# Fitting a minibinder to a DUF433 protein

A tryptophan sits in a loop of the target, a bacterial DUF433 domain-containing protein, offering its broad ring to a binder. The site also includes leucines, glutamates, a tyrosine and an arginine.

Target sequence: MNWRDYITTDSKILNGKPIIKSTRISVELILELFALGWTYEMIFESYPQLSIEQIRSVFLFLKENLETDRYFSFAKTA

Starting minibinder, 85 residues: MLVEIVIRYLDDGEPKVKRWIIEDDKLDDIAEELKRYADRYFSGGYGIDSANMYFNPIRVAIRRRVPLLSLSALNATVTVRLLNQ

Computed backbone of the complex, before any changes:
Amino acid sequence: MNWRDYITTDSKILNGKPIIKSTRISVELILELFALGWTYEMIFESYPQLSIEQIRSVFLFLKENLETDRYFSFAKTA
Amino acid sequence: MLVEIVIRYLDDGEPKVKRWIIEDDKLDDIAEELKRYADRYFSGGYGIDSANMYFNPIRVAIRRRVPLLSLSALNATVTVRLLNQ
């Protein structure tokens, strides 16, 4: 699976934030929902047009970004 | 159970706040107003699905009794909080 088939940017949508192709659903939105304790079932109830592959691509996109941007500051991240 | 819905948004660059407190089964009473805010301020008005993109998770949060603490969009945020007695 290649996240590049599912994730894109468009300057006219959410000021160019990463989104799932063919939607206005941002990567950030999906991550926020999971961080709040939402389940796949709740996400698909909210967004019935989404597929499991689209959600998985969000995580692959993040994984690659962590691999290439290998560093946070942990001194004051709260 | 009561729920609080708060939208923080920019209106011509001015920060504004809109707040509703409703019973958890009364979302439909404010749905048109909430969708207008979502369409205007969350999506930038770029399509019919934009209002549903933000209204749907609000509805699910209330139905499933799960908070929605800060869902960011364009220059706006929405929170849904479950209010305890």

All structures and binding changes here are computed predictions, not laboratory observations. Every mutation is in the binder, and each mutant is built from and compared with the current lead, the best design so far.

## The second helix

What does V60K do in the binder's second helix?

Result: Predicted binding is greatly reduced. Binder Val60 rests against target Trp38, Met42, Glu45 and Ser46, whereas the mutant has no reliable placement. A long, charged lysine probably suits this partly nonpolar spot poorly.

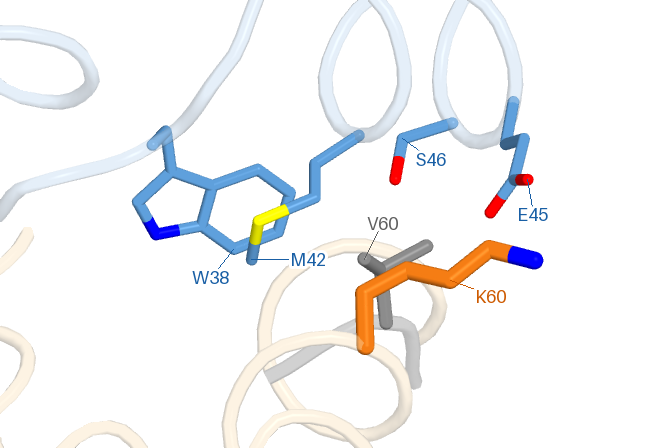
V60K, with the old side chain gray, the new one orange, and target Trp38, Met42, Glu45 and Ser46 blue. In every panel, a dashed line is a polar contact in that particular model; the text goes by what most predictions agree on, which may be fewer bonds.

How do two tyrosines, P57Y+R64Y, fare?

Result: The pair is predicted to destabilize the complex severely. In the lead, binder Pro57 meets target Trp38 and Tyr47, while binder Arg64 forms salt bridges with target Glu41 and Glu45. The mutant's position is uncertain; crowding, lost charge pairing or both could be responsible.

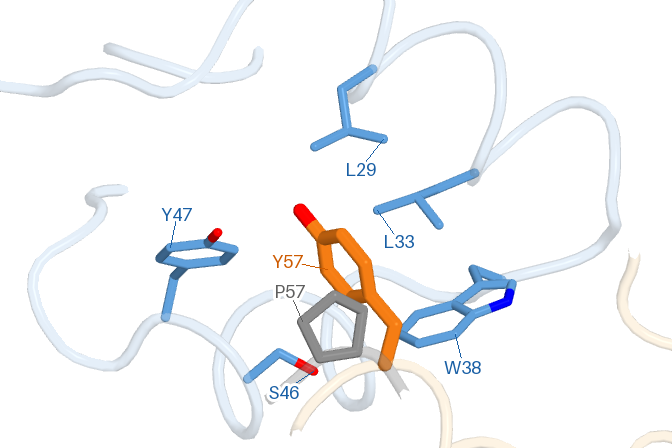
P57Y with target Leu29, Leu33, Trp38, Ser46 and Tyr47.

What about A61L?

Result: It comes out behind in the prediction. Binder Ala61 touches target Trp38, and leucine yields no trustworthy arrangement, suggesting limited room beside the ring.

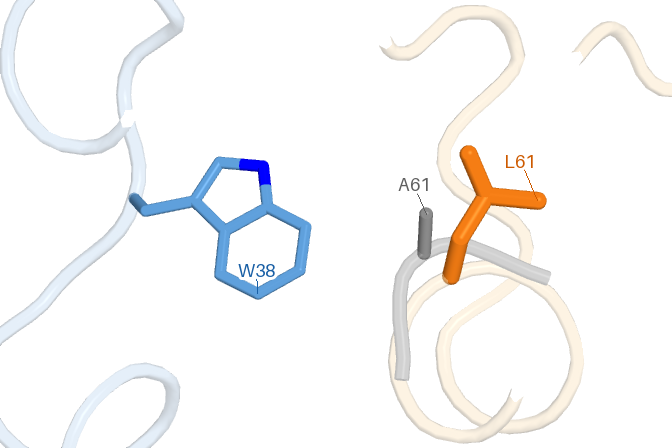
A61L beside target Trp38.

What follows from M53V?

Result: Predicted binding is greatly improved, and this becomes the current lead. Like methionine, binder Val53 contacts target Arg24 and Ile25 and makes a backbone hydrogen bond to target Tyr47. It gives up packing against target Leu29 and Tyr47, while binder Ser50 gains a hydrogen bond to target Arg24. A compact side chain may let the helix sit more comfortably.

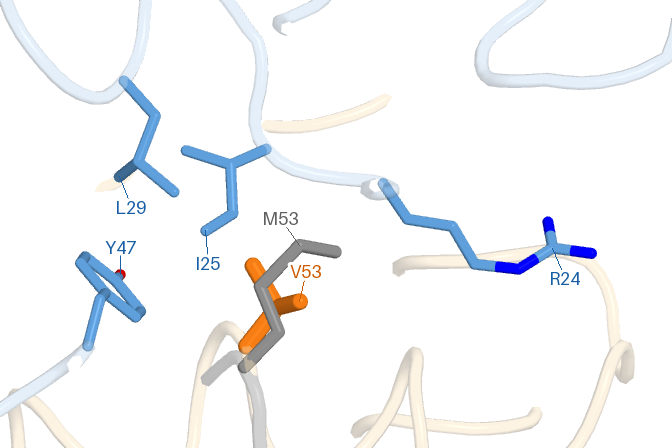
M53V among target Arg24, Ile25, Leu29 and Tyr47.

Does a hydroxyl, introduced by V60T, matter?

Result: Predicted binding is essentially unchanged, so valine stays. Threonine keeps contact with target Trp38 and Glu45, touches Met42 and hydrogen-bonds to Ser46. Its valine-like shape may explain why it is tolerated where lysine is not.

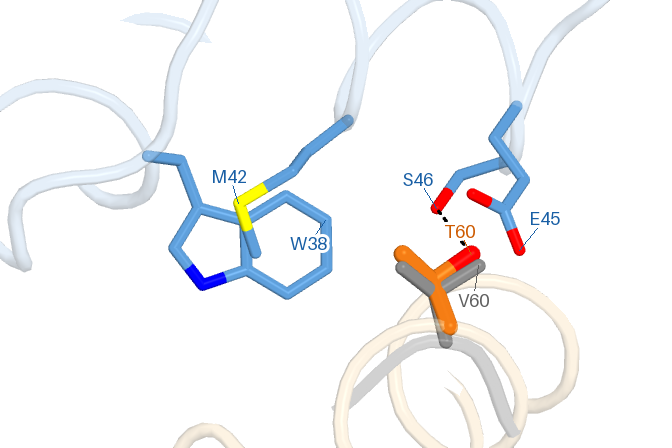
V60T with target Trp38, Met42, Glu45 and Ser46.

## The helices and their neighboring loops

How does R64Y+L71R compare?

Result: It is a much poorer predicted binder. In the lead, binder Arg64 lies against target Met42 and pairs with Glu45, and binder Leu71 meets target Leu29 and Leu33. The mutant cannot be placed with confidence. Removing a salt bridge or bringing charge to the leucines could each be costly.

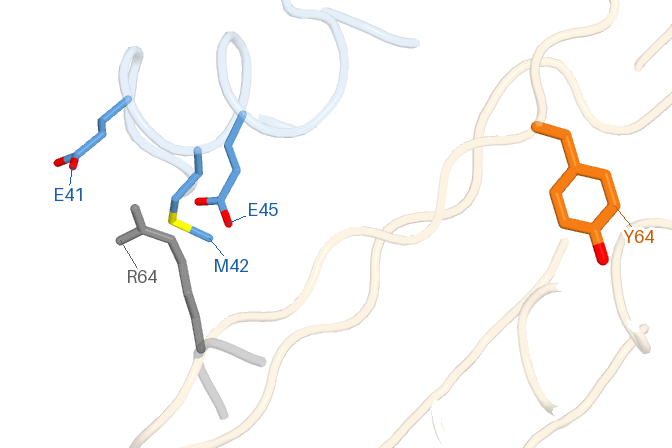
R64Y, overlaid on the earlier design's pose, with target Glu41, Met42 and Glu45.

What happens with V53W?

Result: This is expected to hurt badly. No dependable arrangement replaces the fit of binder Val53 against target Arg24 and Ile25. Tryptophan is probably too bulky, consistent with valine outperforming methionine.

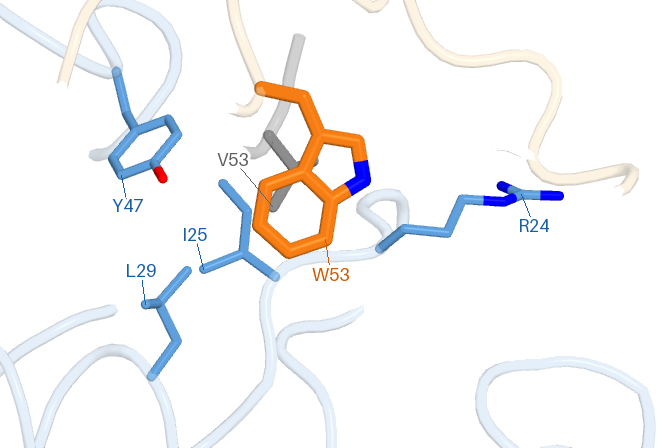
V53W with target Arg24, Ile25, Leu29 and Tyr47.

And F42M, in the binder's first helix?

Result: The prediction is about level, and the lead stands. Both side chains only graze target Leu14, so the interface changes little.

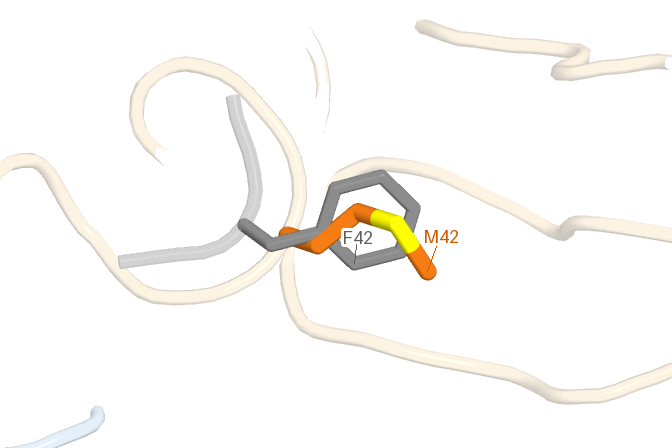
F42M, with no target residue near enough to draw.

Where does S50D+V53Y land?

Result: It falls far behind in the prediction. Binder Asp50 replaces serine's hydrogen bond to target Arg24 with a salt bridge, and binder Tyr53 adds packing against target Tyr47, but binder Val66 loses target Met42. The larger ring may shift the helix, though neither mutation is isolated. Added contacts need not mean a better fit.

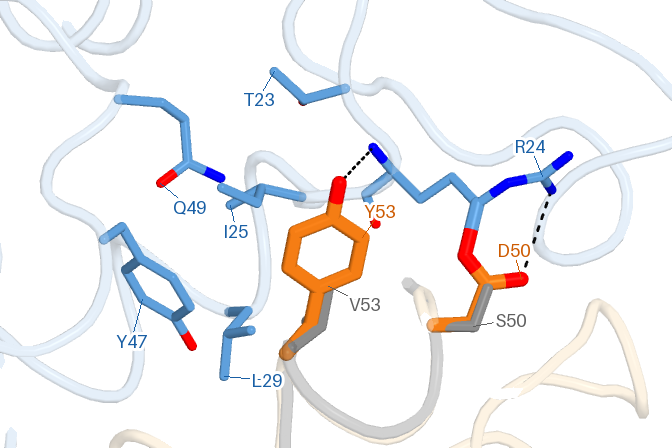
S50D+V53Y with target residues including Arg24, Ile25, Leu29 and Tyr47.

What does Y46L do in the loop between the binder's helices?

Result: It is predicted to stabilize the complex and becomes the current lead. Binder Tyr46 leans on target Arg24; leucine keeps that contact and also reaches target Ile13, although binder Val66 loses target Met42. An aliphatic side chain may fit better against the isoleucine and the arginine's hydrocarbon stem.

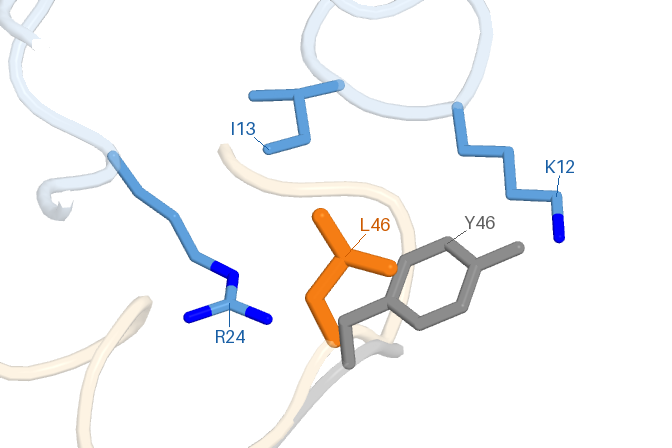
Y46L with target Lys12, Ile13 and Arg24.

What if L69D+L71N makes the loop after the second helix more polar?

Result: Predicted binding drops sharply. In the lead, binder Leu69 covers target Trp38, and binder Leu71 meets target Leu29, Glu32 and Leu33. The mutant finds no convincing placement, plausibly because polar groups cover these largely oily surfaces poorly. The two effects cannot be separated.

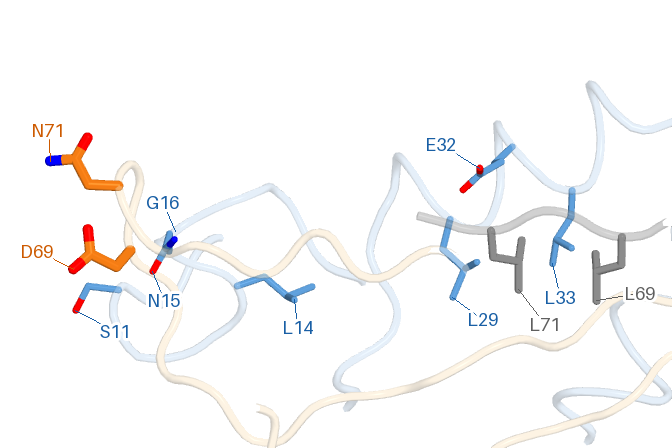
L69D+L71N, overlaid on the earlier design's pose, with target residues including Leu14, Leu29, Glu32 and Leu33.

## The edges of the interface

How does A38I, in the first helix, fare?

Result: It makes no appreciable predicted difference and is not kept. Neither side chain holds a steady contact with the target, though elsewhere binder Leu71 loses target Leu33.

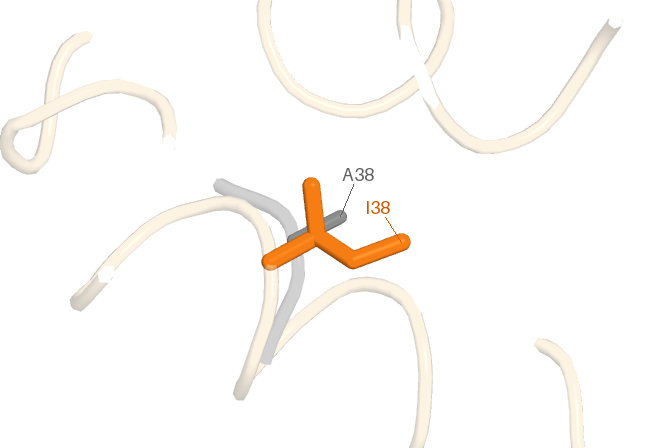
A38I, with no target residue within drawing range.

What about S70V+S72K?

Result: Predicted binding stays about the same, so the lead is retained. Binder position 70 only brushes the target either way. Binder position 72 hydrogen-bonds to target Glu32 through its backbone, which may explain why the swap is tolerated. Binder Leu71 loses target Glu32 and Leu33 without evident net cost.

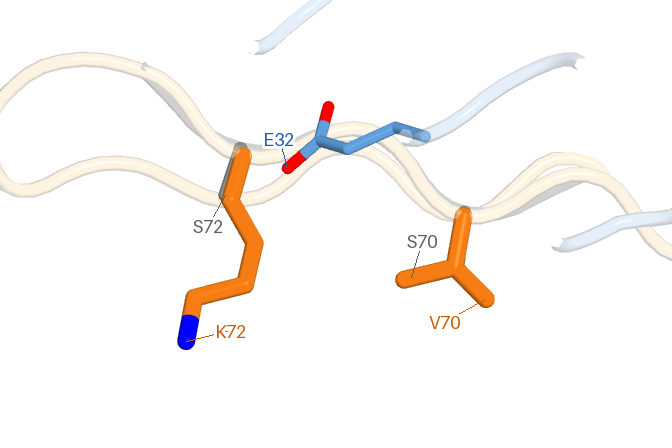
S70V+S72K beside target Glu32.

What comes of S50E+R64K?

Result: The pair is expected to hurt greatly. Binder Glu50 trades serine's hydrogen bond for a salt bridge to target Arg24, and binder Val60 gains target Met42. However, binder Lys64 scarcely reaches target Met42 and Glu45, losing arginine's packing and salt bridge. Lysine may lack the necessary reach, but the acid at position 50 could also be at fault.

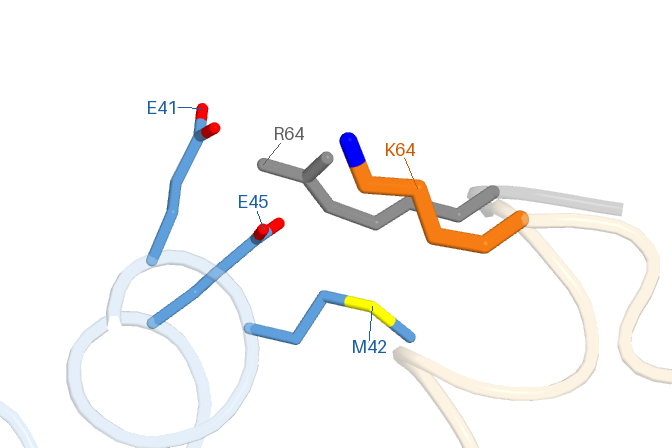
R64K with target Glu41, Met42 and Glu45.

## Around the target's leucines

What is the effect of Y54M?

Result: The mutant is a poorer predicted binder. Binder Tyr54 rests on target Leu29, whereas methionine makes no lasting contact. The rigid ring probably supplies a surface that a flexible chain does not.

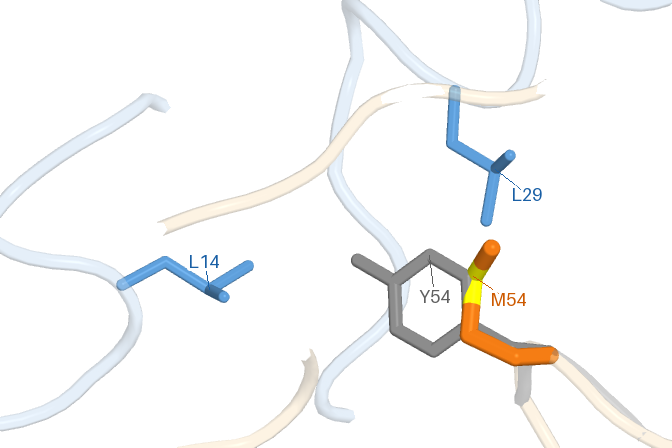
Y54M with target Leu14 and Leu29.

How do two methionines in the first helix, F42M+S43M, perform?

Result: They come out ahead in the prediction, and both enter the current lead. Binder Met42 still only skims target Leu14, but binder Met43 settles against target Leu14 and Arg24, where serine had no steady contact. Binder Leu74 gains target Asn15, while binder Ser50 loses its hydrogen bond to target Arg24. Since F42M alone was neutral in an earlier lead, S43M is the likelier contributor, though it is untested alone.

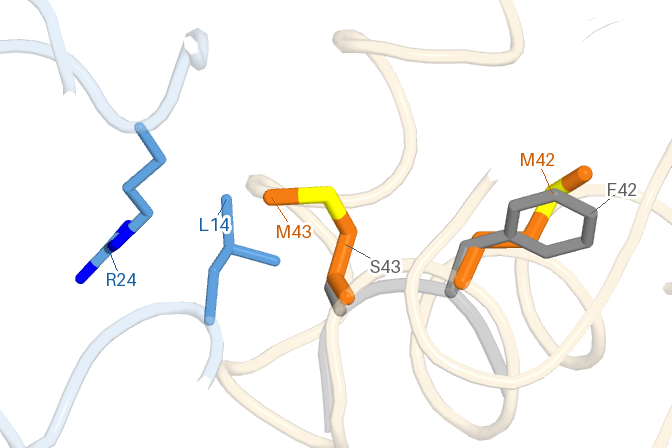
F42M+S43M with target Leu14 and Arg24.

Does shortening a loop side chain, with L71V, matter?

Result: Predicted binding is effectively unchanged, and leucine stays. Valine keeps target Leu29 and Glu32 but loses Leu33, suggesting that this contact is dispensable.

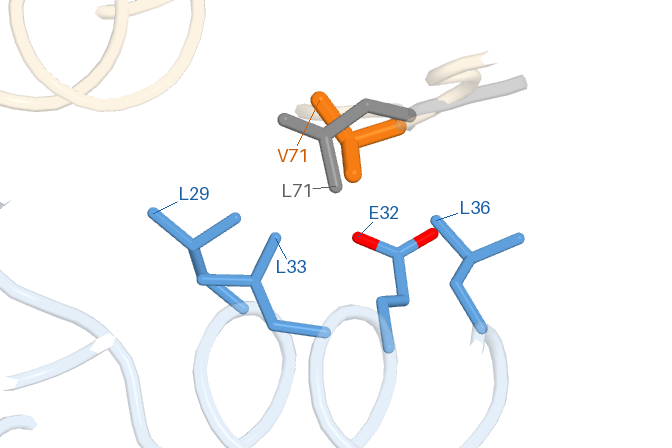
L71V with target Leu29, Glu32, Leu33 and Leu36.

## The whole interface

The best design carries F42M+S43M+Y46L+M53V. It is a far better predicted binder than the start, with a confidently modelled interface.

Final sequence: MLVEIVIRYLDDGEPKVKRWIIEDDKLDDIAEELKRYADRYMMGGLGIDSANVYFNPIRVAIRRRVPLLSLSALNATVTVRLLNQ

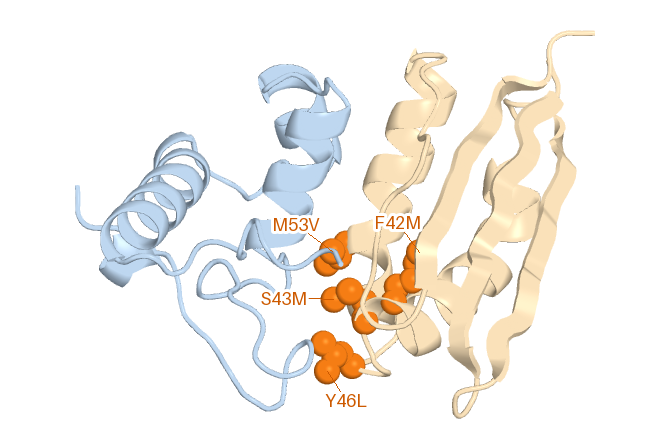
The final complex, with the target pale blue, the binder pale orange and side chains that differ from the start as orange spheres.

What does this target want? Around target Arg24, the predictions favor nonpolar binder side chains of suitable size: compact valine at 53, leucine at 46 and probably methionine at 43. Against target Trp38, they favor keeping the binder's small Pro57, Val60 and Ala61, with threonine tolerated at 60.

Target Leu29 is best served by binder Tyr54 and by leucine or valine at 71. Binder Arg63 and Arg64 supply the modelled salt bridges to target Glu45, with Arg64 also reaching Glu41.

The predictions argue against bulk at binder positions 53 and 61, lysine at 60 and methionine at 54. They also disfavor acids at 50, tyrosine at 57, replacing Arg64, and polar residues at 69 and 71, although those warnings rest only on paired mutations.